# Fitting a nanobody to a plasmid stabilization system protein

How can one binder satisfy a surface that is partly oily and partly charged? On this plasmid stabilization system protein, strands carrying nonpolar and aromatic side chains lie beside a helix bearing both positive and negative charges. A nanobody has to cover the first region while finding suitable partners for any charges it buries in the second.

The target sequence is MIKYQIVADPRVANDLKEARDFLTSRRKGYGSKFLKEYKALLKTLQSNPEFQLRYKNIHCLPLKTFRYMVHFTVDIPNKTVHIYAVLSTHQNPNKHWL

The starting nanobody sequence is QVQLAETGGGLVQPGGARTLSCAASESTAIILYMGWYRQAPGKPRELVAEISMYGYTKYGDSLKGRFTISRDNAANTVNLQMNNLAPEDTALYYCNAAVVEDFKRKDYWGQGTQVTVSS

A model of the two together, with the target as the first chain:
Amino acid sequence: MIKYQIVADPRVANDLKEARDFLTSRRKGYGSKFLKEYKALLKTLQSNPEFQLRYKNIHCLPLKTFRYMVHFTVDIPNKTVHIYAVLSTHQNPNKHWL
Amino acid sequence: QVQLAETGGGLVQPGGARTLSCAASESTAIILYMGWYRQAPGKPRELVAEISMYGYTKYGDSLKGRFTISRDNAANTVNLQMNNLAPEDTALYYCNAAVVEDFKRKDYWGQGTQVTVSS
Repeated sequence: MIKYQIVADPRVANDLKEARDFLTSRRKGYGSKFLKEYKALLKTLQSNPEFQLRYKNIHCLPLKTFRYMVHFTVDIPNKTVHIYAVLSTHQNPNKHWL
Repeated sequence: QVQLAETGGGLVQPGGARTLSCAASESTAIILYMGWYRQAPGKPRELVAEISMYGYTKYGDSLKGRFTISRDNAANTVNLQMNNLAPEDTALYYCNAAVVEDFKRKDYWGQGTQVTVSS
């Protein structure tokens, strides 16, 4: 089984801390559930070569429960997924921004 | 490569208001967020405001409430509305964009626009 390496930008640690702290302030246990969902998404990205081949132009995926988007790219030759940001989608995005 | 153009700086009286604008050049890079930093003489550069690609905003600890960051979909710009300006707001204001480029997150900066609040 081919596993992709995960490399996260240093700013992602801040994104995760801010999301965890905010969600914990909203409800007990939400911060830890958020981190579990993030980690589960990373495992999917790391171990699903069919996803990587089928959806090569996908650069973001939502978490299951929480309104957060994980932004990444896939470097197929080096078998590496680069995580750039974990951003709240609670405020509607400006599509021209993209 | 993203180029940032700031406008809206100048002289303003205490208690006054000013809007700064930052236009991002068209690019294939994904812009994760844009924001404003400022630097007064002899002081470190500090965050003023930032807005993510989804519209989530953050403000410097002491600035929330007087300053509002927003974006204009039609002009591919971000704006900083500054109200109730005081002499301590005098600084060079820099636009910043964080983008994804070459499998890395990179920051781009404008040249800065001066805001001077006369006493």

All structures and effects described here come from computer predictions, and none has been confirmed by experiment. Residues are numbered sequentially along each chain, without an antibody numbering scheme. Each design makes one swap in the parent sequence, meaning the best design up to that point, and is compared with it. The swaps fall in the nanobody's binding loops, CDR1, CDR2 and CDR3.

## 1. Lys58→Phe

Is Lys58→Phe, in the binder's CDR2, likely to strengthen binding?

No, it probably weakens it. Lys58 forms a salt bridge with Glu18 on the target's helix, whereas the phenylalanine design has no reliably predicted placement on the target. An uncharged ring cannot pair with a carboxylate, so the lost bridge is a plausible cause. Lysine stays.

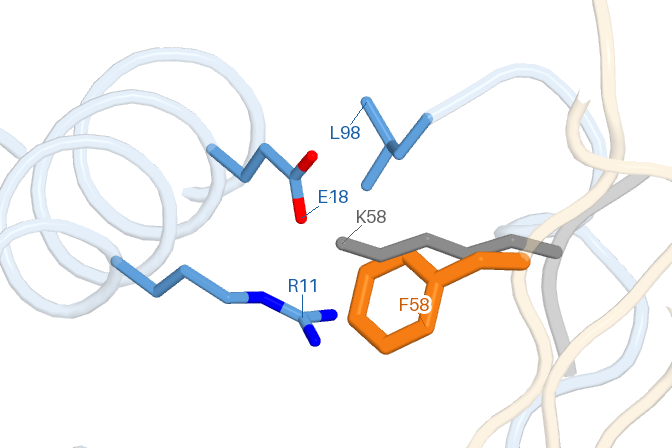
Binder Lys58→Phe is shown with target Arg11, Glu18 and Leu98, with the old side chain gray, the new one orange and target residues blue, as in all the close-ups. The close-ups each come from a single predicted structure, whose polar contacts are dashed; only those that persist from model to model count as bonds in the text.

## 2. Ile31→Trp

Would Ile31→Trp, in CDR1, be a gain or a loss for binding?

The prediction points to a loss. Binder Ile31 has no consistent contact with the target, and with tryptophan there the complex cannot be modelled with confidence. No lost contact explains this, though the large ring may disturb the loop. The swap is dropped.

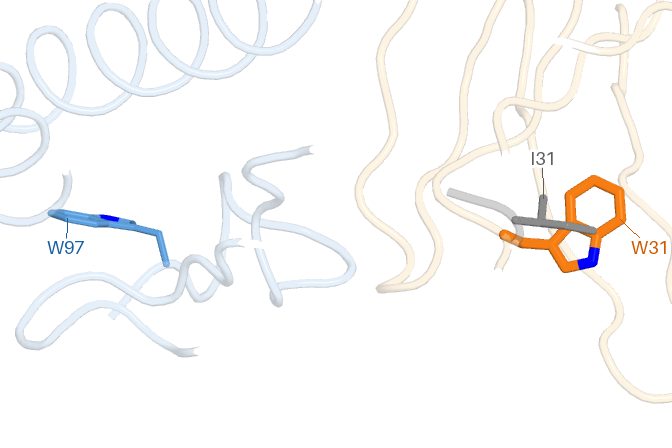
Binder Ile31→Trp is shown with target Trp97.

## 3. Ala98→Asp

Suppose Ala98→Asp is introduced in CDR3. Is binding predicted to drop?

No, it is predicted to rise. Binder Ala98 makes no lasting contact, but aspartate forms a salt bridge with target Arg11. The nanobody also shifts: its Arg105 gains a salt bridge with target Asp15, its Leu32 trades target His71 for Leu87, and its Phe103 leaves target Asp75.

The acid probably helps by offsetting Arg11, which lies close to the binder's own positive Arg105, although the shift may contribute too. This design becomes the parent sequence.

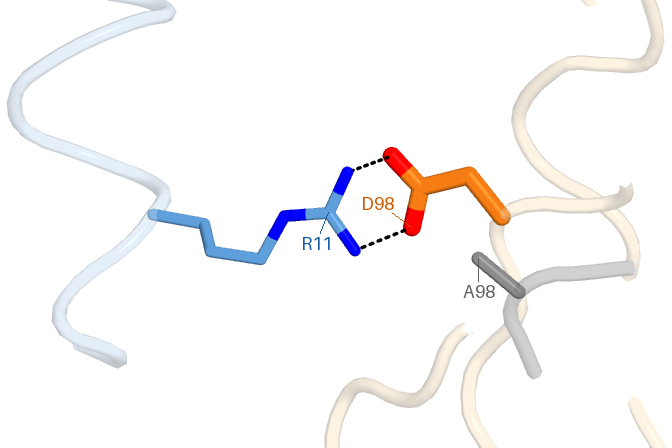
Binder Ala98→Asp is shown with target Arg11.

## 4. Phe103→Gly

Is it fair to say that Phe103→Gly, in CDR3, makes a better binder than the parent sequence?

Yes, it is predicted to bind better. Binder Phe103 now engages the target through a backbone hydrogen bond to Tyr84, and glycine keeps that bond, which needs no side chain. The ring appears dispensable, but the unchanged contact does not explain the gain. Gly103 joins Asp98 in the parent sequence.

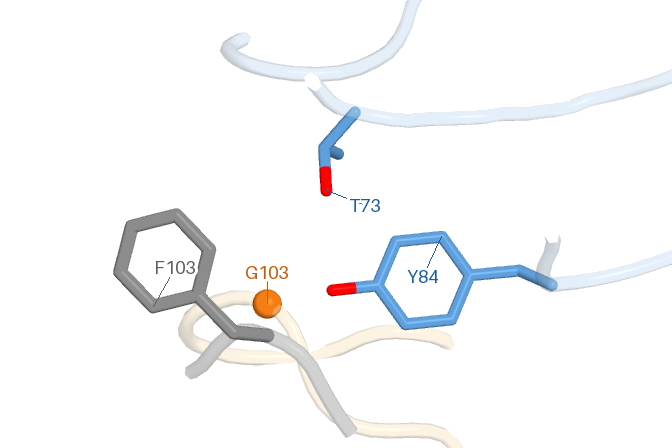
Binder Phe103→Gly is shown with target Thr73 and Tyr84.

## 5. Arg105→Tyr

How does Arg105→Tyr, in CDR3, stack up against the parent sequence?

It falls far behind in predicted binding. Binder Arg105 rests against target Asp9 and Arg11, forms a salt bridge with Asp15 and hydrogen-bonds to the backbone of Tyr84. With tyrosine, no dependable arrangement of the complex emerges.

The swap removes a positive charge from beside target Arg11, but arginine's favorable interactions seem to outweigh that repulsion. A rigid, neutral ring is unlikely to reproduce them. Arginine is kept.

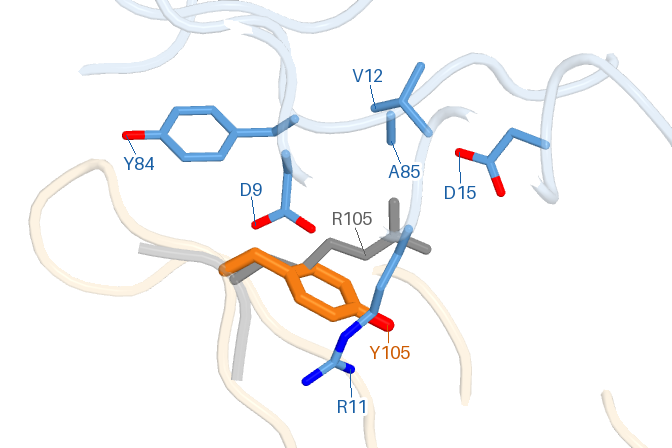
Binder Arg105→Tyr, laid onto the parent's pose, is shown with target residues including Asp9, Arg11, Asp15 and Tyr84.

## 6. Met53→Ile

Is Met53→Ile, in CDR2, likely to tighten binding?

No, it probably loosens it. Binder Met53 lies against His71 and Leu87 on the target's strands, while isoleucine meets target Tyr55 instead. Both side chains are nonpolar, so shape is the likelier issue: the shorter, branched isoleucine may be unable to reach where flexible methionine does. The parent sequence is unchanged.

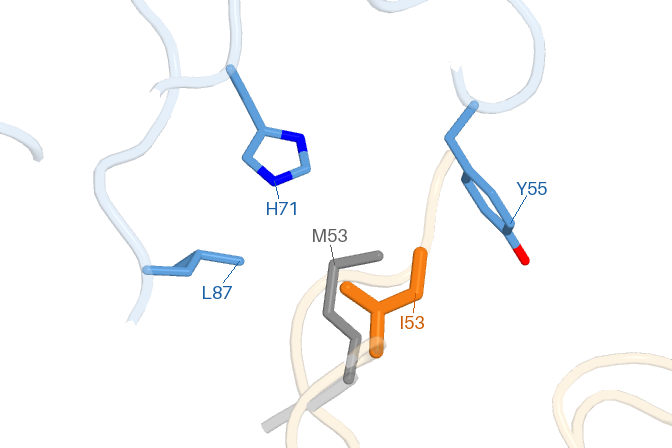
Binder Met53→Ile is shown with target Tyr55, His71 and Leu87.

## 7. Ile30→Val

Does Ile30→Val, in CDR1, look like a gain or a loss?

Seemingly neither, as predicted binding is about the same. Binder Ile30 has no stable contact at this stage. Valine settles against target Tyr55 and Lys56, and binder Ser27 and Ala29 gain backbone hydrogen bonds to that lysine. These added contacts bring no clear benefit, so isoleucine remains.

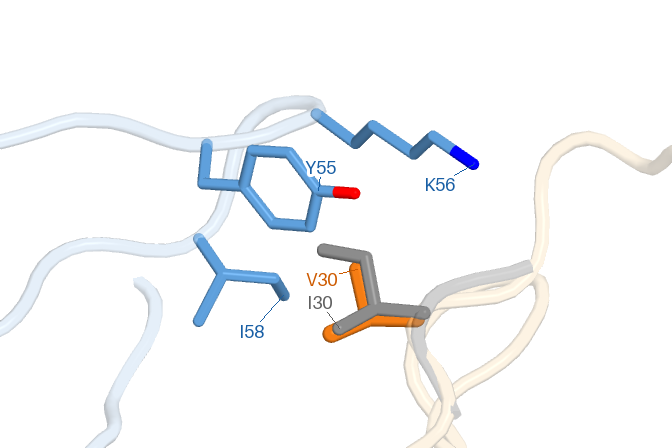
Binder Ile30→Val is shown with target Tyr55, Lys56 and Ile58.

## 8. Met53→Leu

If Met53→Leu is made in CDR2, is binding expected to drop?

Yes, it is expected to drop. Where binder Met53 nestles against target His71 and Leu87, leucine only grazes His71. Both branched replacements therefore give up methionine's packing, which suggests that this spot needs a long, pliable chain as well as a nonpolar one. Methionine stays.

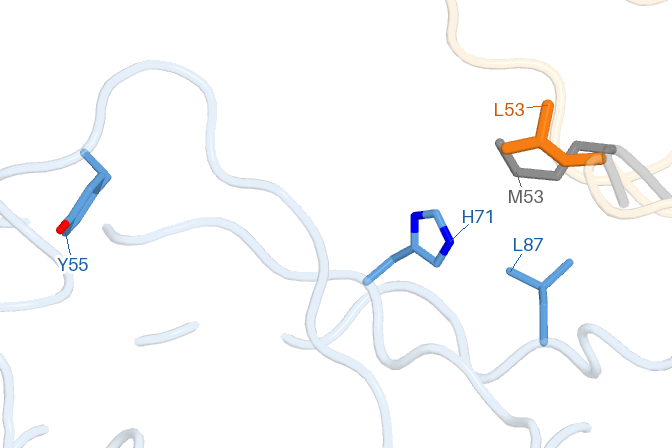
Binder Met53→Leu is shown with target Tyr55, His71 and Leu87.

## 9. Tyr54→Gln

Would you agree that Tyr54→Gln, in CDR2, improves on the parent sequence?

No, it is predicted to bind far worse. Binder Tyr54 lies across target Met69, His71, Leu87 and Thr89 and hydrogen-bonds to His71. The glutamine design finds no convincing position on the target. Glutamine can make hydrogen bonds, but it presumably lacks the broad, flat surface needed to cover this largely nonpolar patch. The swap is discarded.

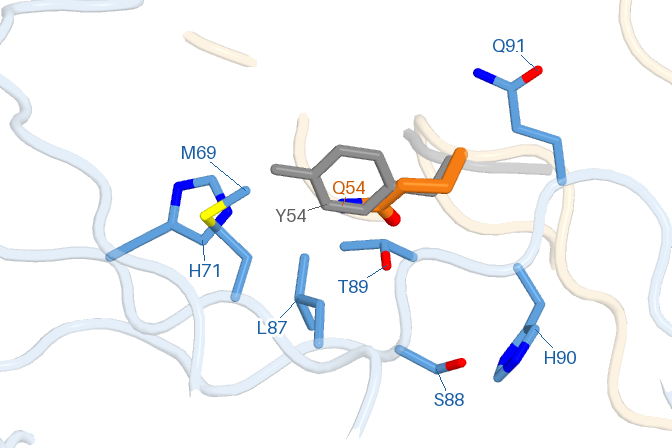
Binder Tyr54→Gln, laid onto the parent's pose, is shown with target residues including Met69, His71, Leu87 and Thr89.

## 10. Val100→Tyr

How does Val100→Tyr, in CDR3, compare with the parent sequence?

It comes out ahead in predicted binding. Binder Val100 touches target Tyr84, and tyrosine keeps that contact while extending to Thr73. Binder Leu32 also comes to rest on Tyr84. The larger aromatic side chain probably covers strand surface that valine leaves open. Tyr100 is carried forward with Asp98 and Gly103.

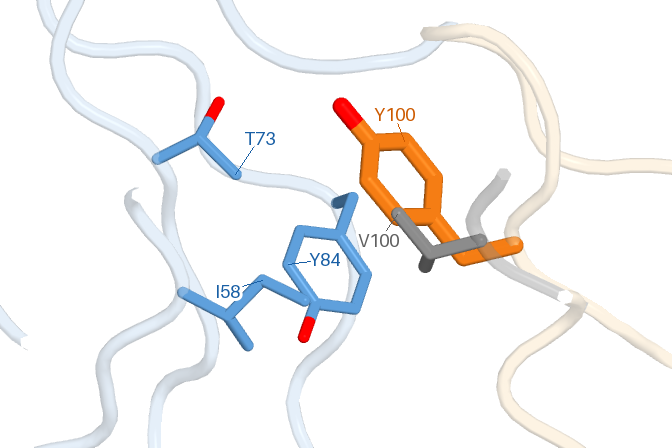
Binder Val100→Tyr is shown with target Ile58, Thr73 and Tyr84.

## 11. Gly103→Phe

Is Gly103→Phe, which restores the original CDR3 residue, likely to strengthen binding?

No, it is probably neutral. With Tyr100 in place, neither glycine nor phenylalanine at binder position 103 holds a consistent contact with the target. Glycine's earlier advantage thus seems to depend on the surrounding sequence, and is no evidence of a general need for a small residue here. Gly103 is retained.

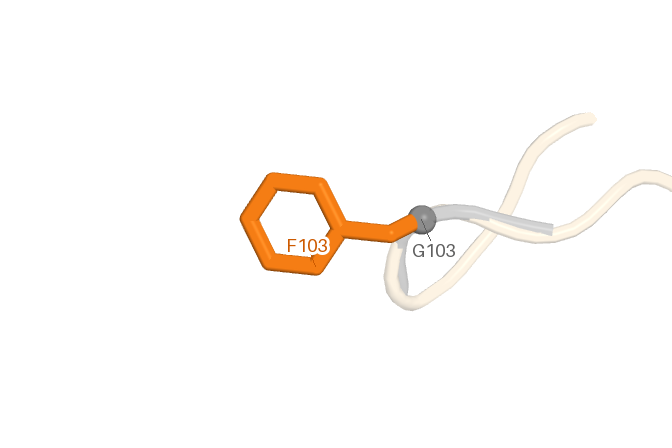
Binder Gly103→Phe is shown, with no target residue close enough to be drawn.

## 12. Tyr54→Met

Should Tyr54→Met, in CDR2, count as a gain or a loss?

It is a predicted loss. Methionine still lies against target Met69, Leu87 and Thr89, but gives up tyrosine's packing and hydrogen bond with His71, along with a backbone hydrogen bond to Gln91. Nearby, binder Leu32 loses target Leu87 and binder Met53 loses His71.

A nonpolar chain seems to do part of tyrosine's job, which would explain why it fares less badly than glutamine. Tyrosine stays.

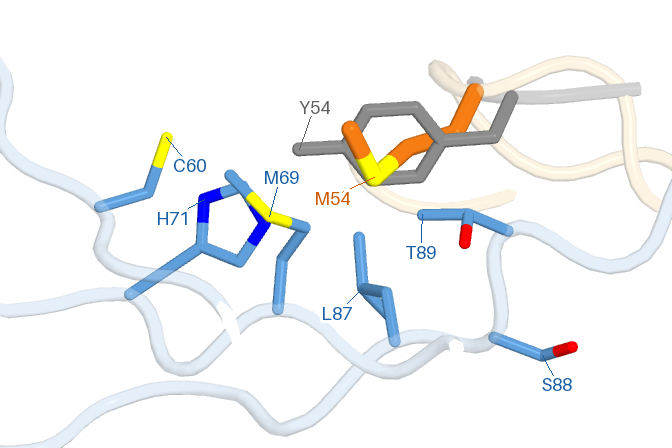
Binder Tyr54→Met is shown with target residues including Met69, His71, Leu87 and Thr89.

## 13. Lys106→Glu

Assume Lys106→Glu is introduced in CDR3. Is binding predicted to fall?

No, it is predicted to stay level. Reversing a charge near target Arg11 might sound useful, but lysine and glutamate alike only brush that residue. Unlike binder Asp98, the new acid forms no salt bridge, so placement appears to matter as much as charge. The swap is not kept.

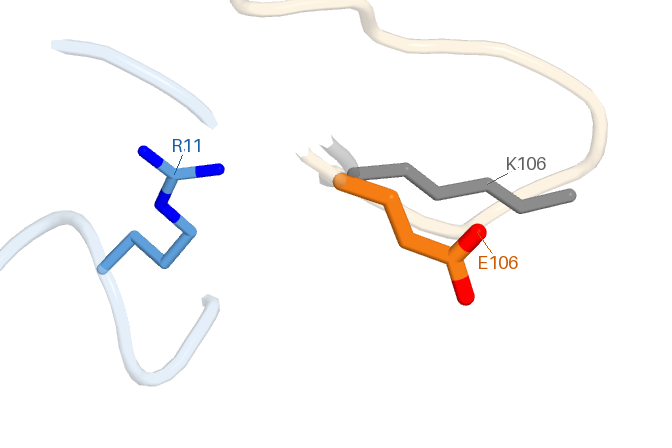
Binder Lys106→Glu is shown with target Arg11.

## 14. Arg105→Gly

Could one claim that Arg105→Gly, in CDR3, outdoes the parent sequence?

No, its predicted binding is far worse. Binder Arg105 has a backbone hydrogen bond to target Asp9, packs against Arg11, pairs with Asp15 and hydrogen-bonds to the backbone of Tyr84. With glycine, the nanobody cannot be placed reliably.

Since a bulky ring and no side chain at all both do so poorly, arginine's reach and charged tip are probably what link the target's helix and strand. Arginine remains.

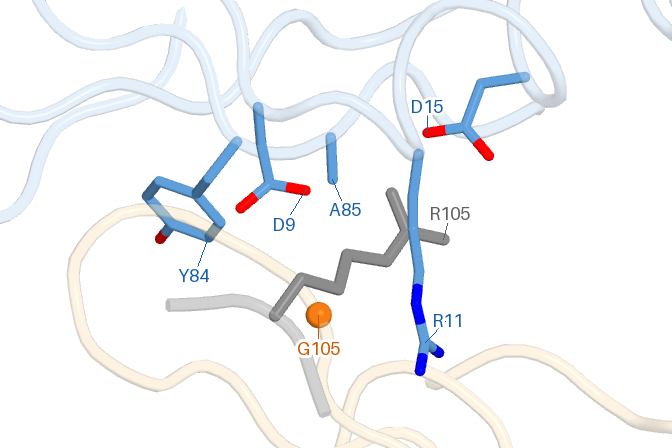
Binder Arg105→Gly, laid onto the parent's pose, is shown with target residues including Asp9, Arg11, Asp15 and Tyr84.

## 15. Thr57→Ser

Where does Thr57→Ser, in CDR2, stand relative to the parent sequence?

It is roughly level in predicted binding. Neither threonine nor serine stays in contact with the target. The swap keeps the hydroxyl and removes a methyl group that the interface apparently does not use. Threonine is left in place.

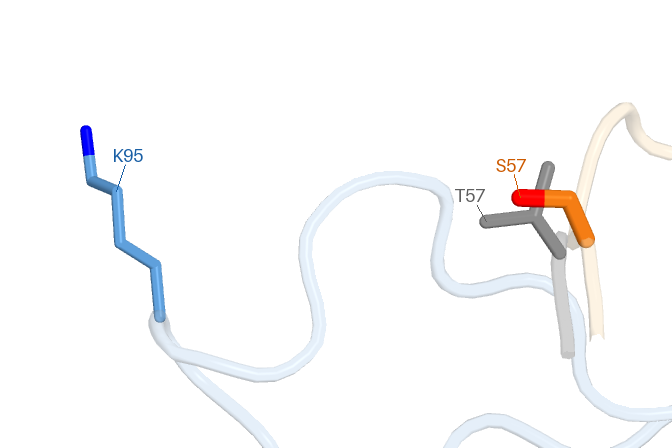
Binder Thr57→Ser is shown with target Lys95.

## 16. Thr57→Asp

Is Thr57→Asp, at the same CDR2 position, likely to improve binding?

No, it probably makes little difference. Binder Thr57 has no regular partner, and aspartate only skims target Asn92 and Lys95. An acid could pair with that lysine, but no salt bridge appears, perhaps because the position is too peripheral. The parent sequence stands.

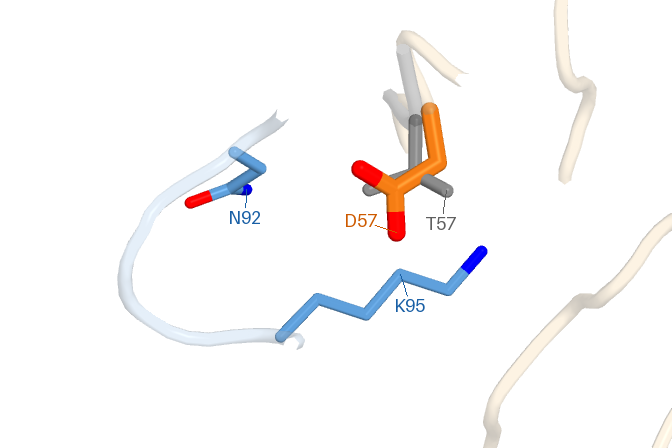
Binder Thr57→Asp is shown with target Asn92 and Lys95.

## 17. Tyr59→Ala

Would you call Tyr59→Ala, in CDR2, a gain or a loss?

In the prediction it is a wash. Neither tyrosine nor alanine at binder position 59 makes sustained contact with the target. Removing a whole aromatic ring seems to cost little when that ring sits outside the interface. With nothing gained, Tyr59 stays.

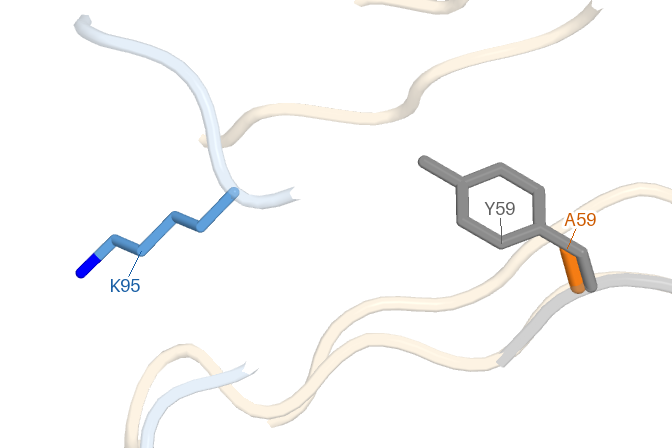
Binder Tyr59→Ala is shown with target Lys95.

## 18. Tyr54→Lys

With Tyr54→Lys in CDR2, is binding expected to drop?

Yes, it is predicted to drop sharply. Tyrosine's packing on target Met69, His71, Leu87 and Thr89 and its hydrogen bonds to His71 and Gln91 give way to glancing contact with His71, Ser88 and Thr89. Binder Leu32 again loses target Leu87, and binder Met53 loses His71.

Lysine's charge is probably costly to bury on this patch. Among the replacements, the polar and charged ones fare worst and the nonpolar one still falls short, so tyrosine is kept.

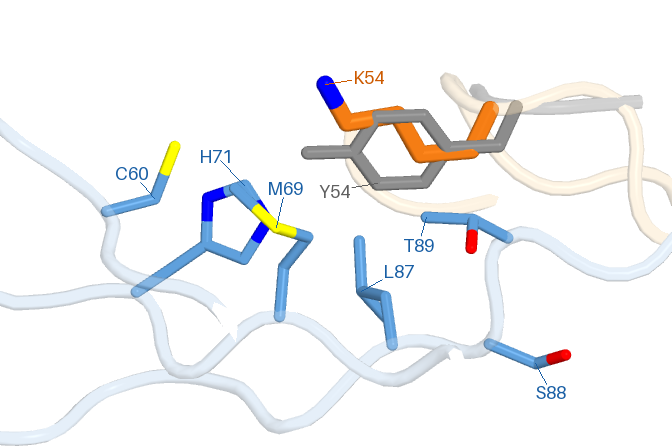
Binder Tyr54→Lys is shown with target residues including Met69, His71, Leu87, Ser88 and Thr89.

## 19. Tyr100→Ile

Is it fair to say that Tyr100→Ile, in CDR3, beats the parent sequence?

No, it is predicted to bind worse. Isoleucine keeps tyrosine's contact with target Tyr84 but exchanges Thr73 for Ile58, and the nanobody shifts. Binder Ala29 gains a backbone hydrogen bond to target Lys56, and binder Ile30 meets target Tyr55 and Lys56. Meanwhile, binder Leu32 loses target Tyr84 and binder Met53 loses His71.

Like valine, isoleucine seems too short to span Thr73 and Tyr84, and the new CDR1 contacts do not make up the difference. Tyr100 is retained.

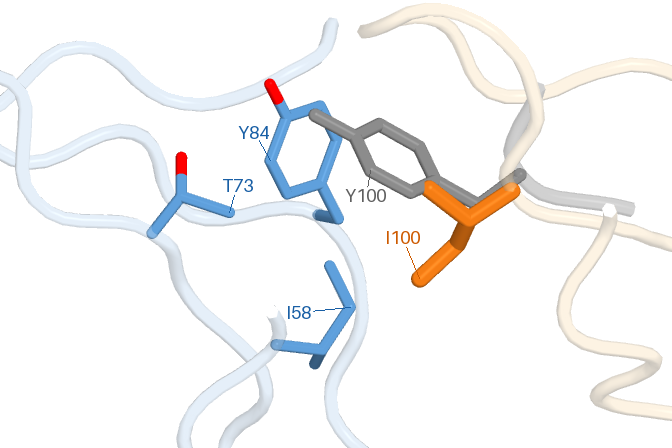
Binder Tyr100→Ile is shown with target Ile58, Thr73 and Tyr84.

## Which design is best overall?

Design 10, which combines Ala98→Asp, Val100→Tyr and Phe103→Gly, all in CDR3. It is predicted to bind far better than the starting nanobody, although its modelled interface is only moderately confident.

Its sequence is QVQLAETGGGLVQPGGARTLSCAASESTAIILYMGWYRQAPGKPRELVAEISMYGYTKYGDSLKGRFTISRDNAANTVNLQMNNLAPEDTALYYCNADVYEDGKRKDYWGQGTQVTVSS

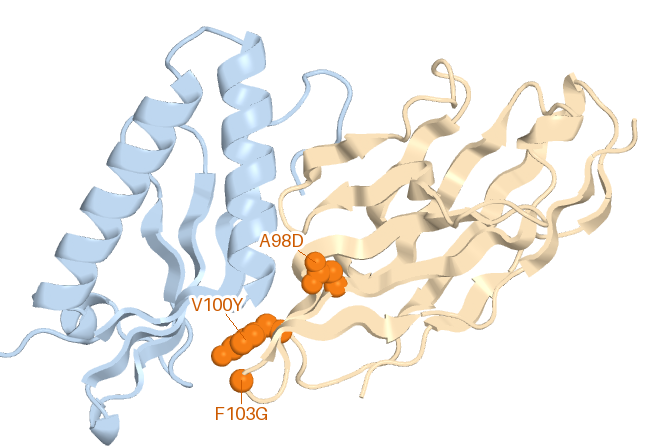
The whole final complex is shown with the target pale blue, the binder pale orange and the side chains that differ from the start as orange spheres.

## What does this target want from a binder?

On the strands, the predictions favor broad aromatic cover supported by nonpolar packing. Binder Tyr54 supplies a ring for the target patch around Met69, His71 and Leu87, together with a hydrogen bond to His71. Beside it, binder position 53 does best with long, unbranched methionine, and position 100 favors a tyrosine that spans target Thr73 and Tyr84. Binder Leu32 also lies on these strands, though it is never swapped.

Along the helix, the predictions favor well-placed complementary charges: binder Asp98 for target Arg11, binder Arg105 for target Asp15 and the Tyr84 backbone, and binder Lys58 for target Glu18. Binder Asp107, also untested, pairs with Arg11 in the best design.

The changes to avoid in the binder, as predicted, are above all polar or charged replacements for Tyr54 and the loss of Arg105. Branched aliphatic residues at 53 or 100, phenylalanine at 58 and tryptophan at 31 are also disfavored. The swaps tried at 30, 57, 59 and 106 make little difference, as does the choice of glycine or phenylalanine at 103 once Tyr100 is present. Extra contacts or a nearby opposite charge do not ensure a predicted gain, so the better prospect is a side chain that fits its partner while preserving the packing around it.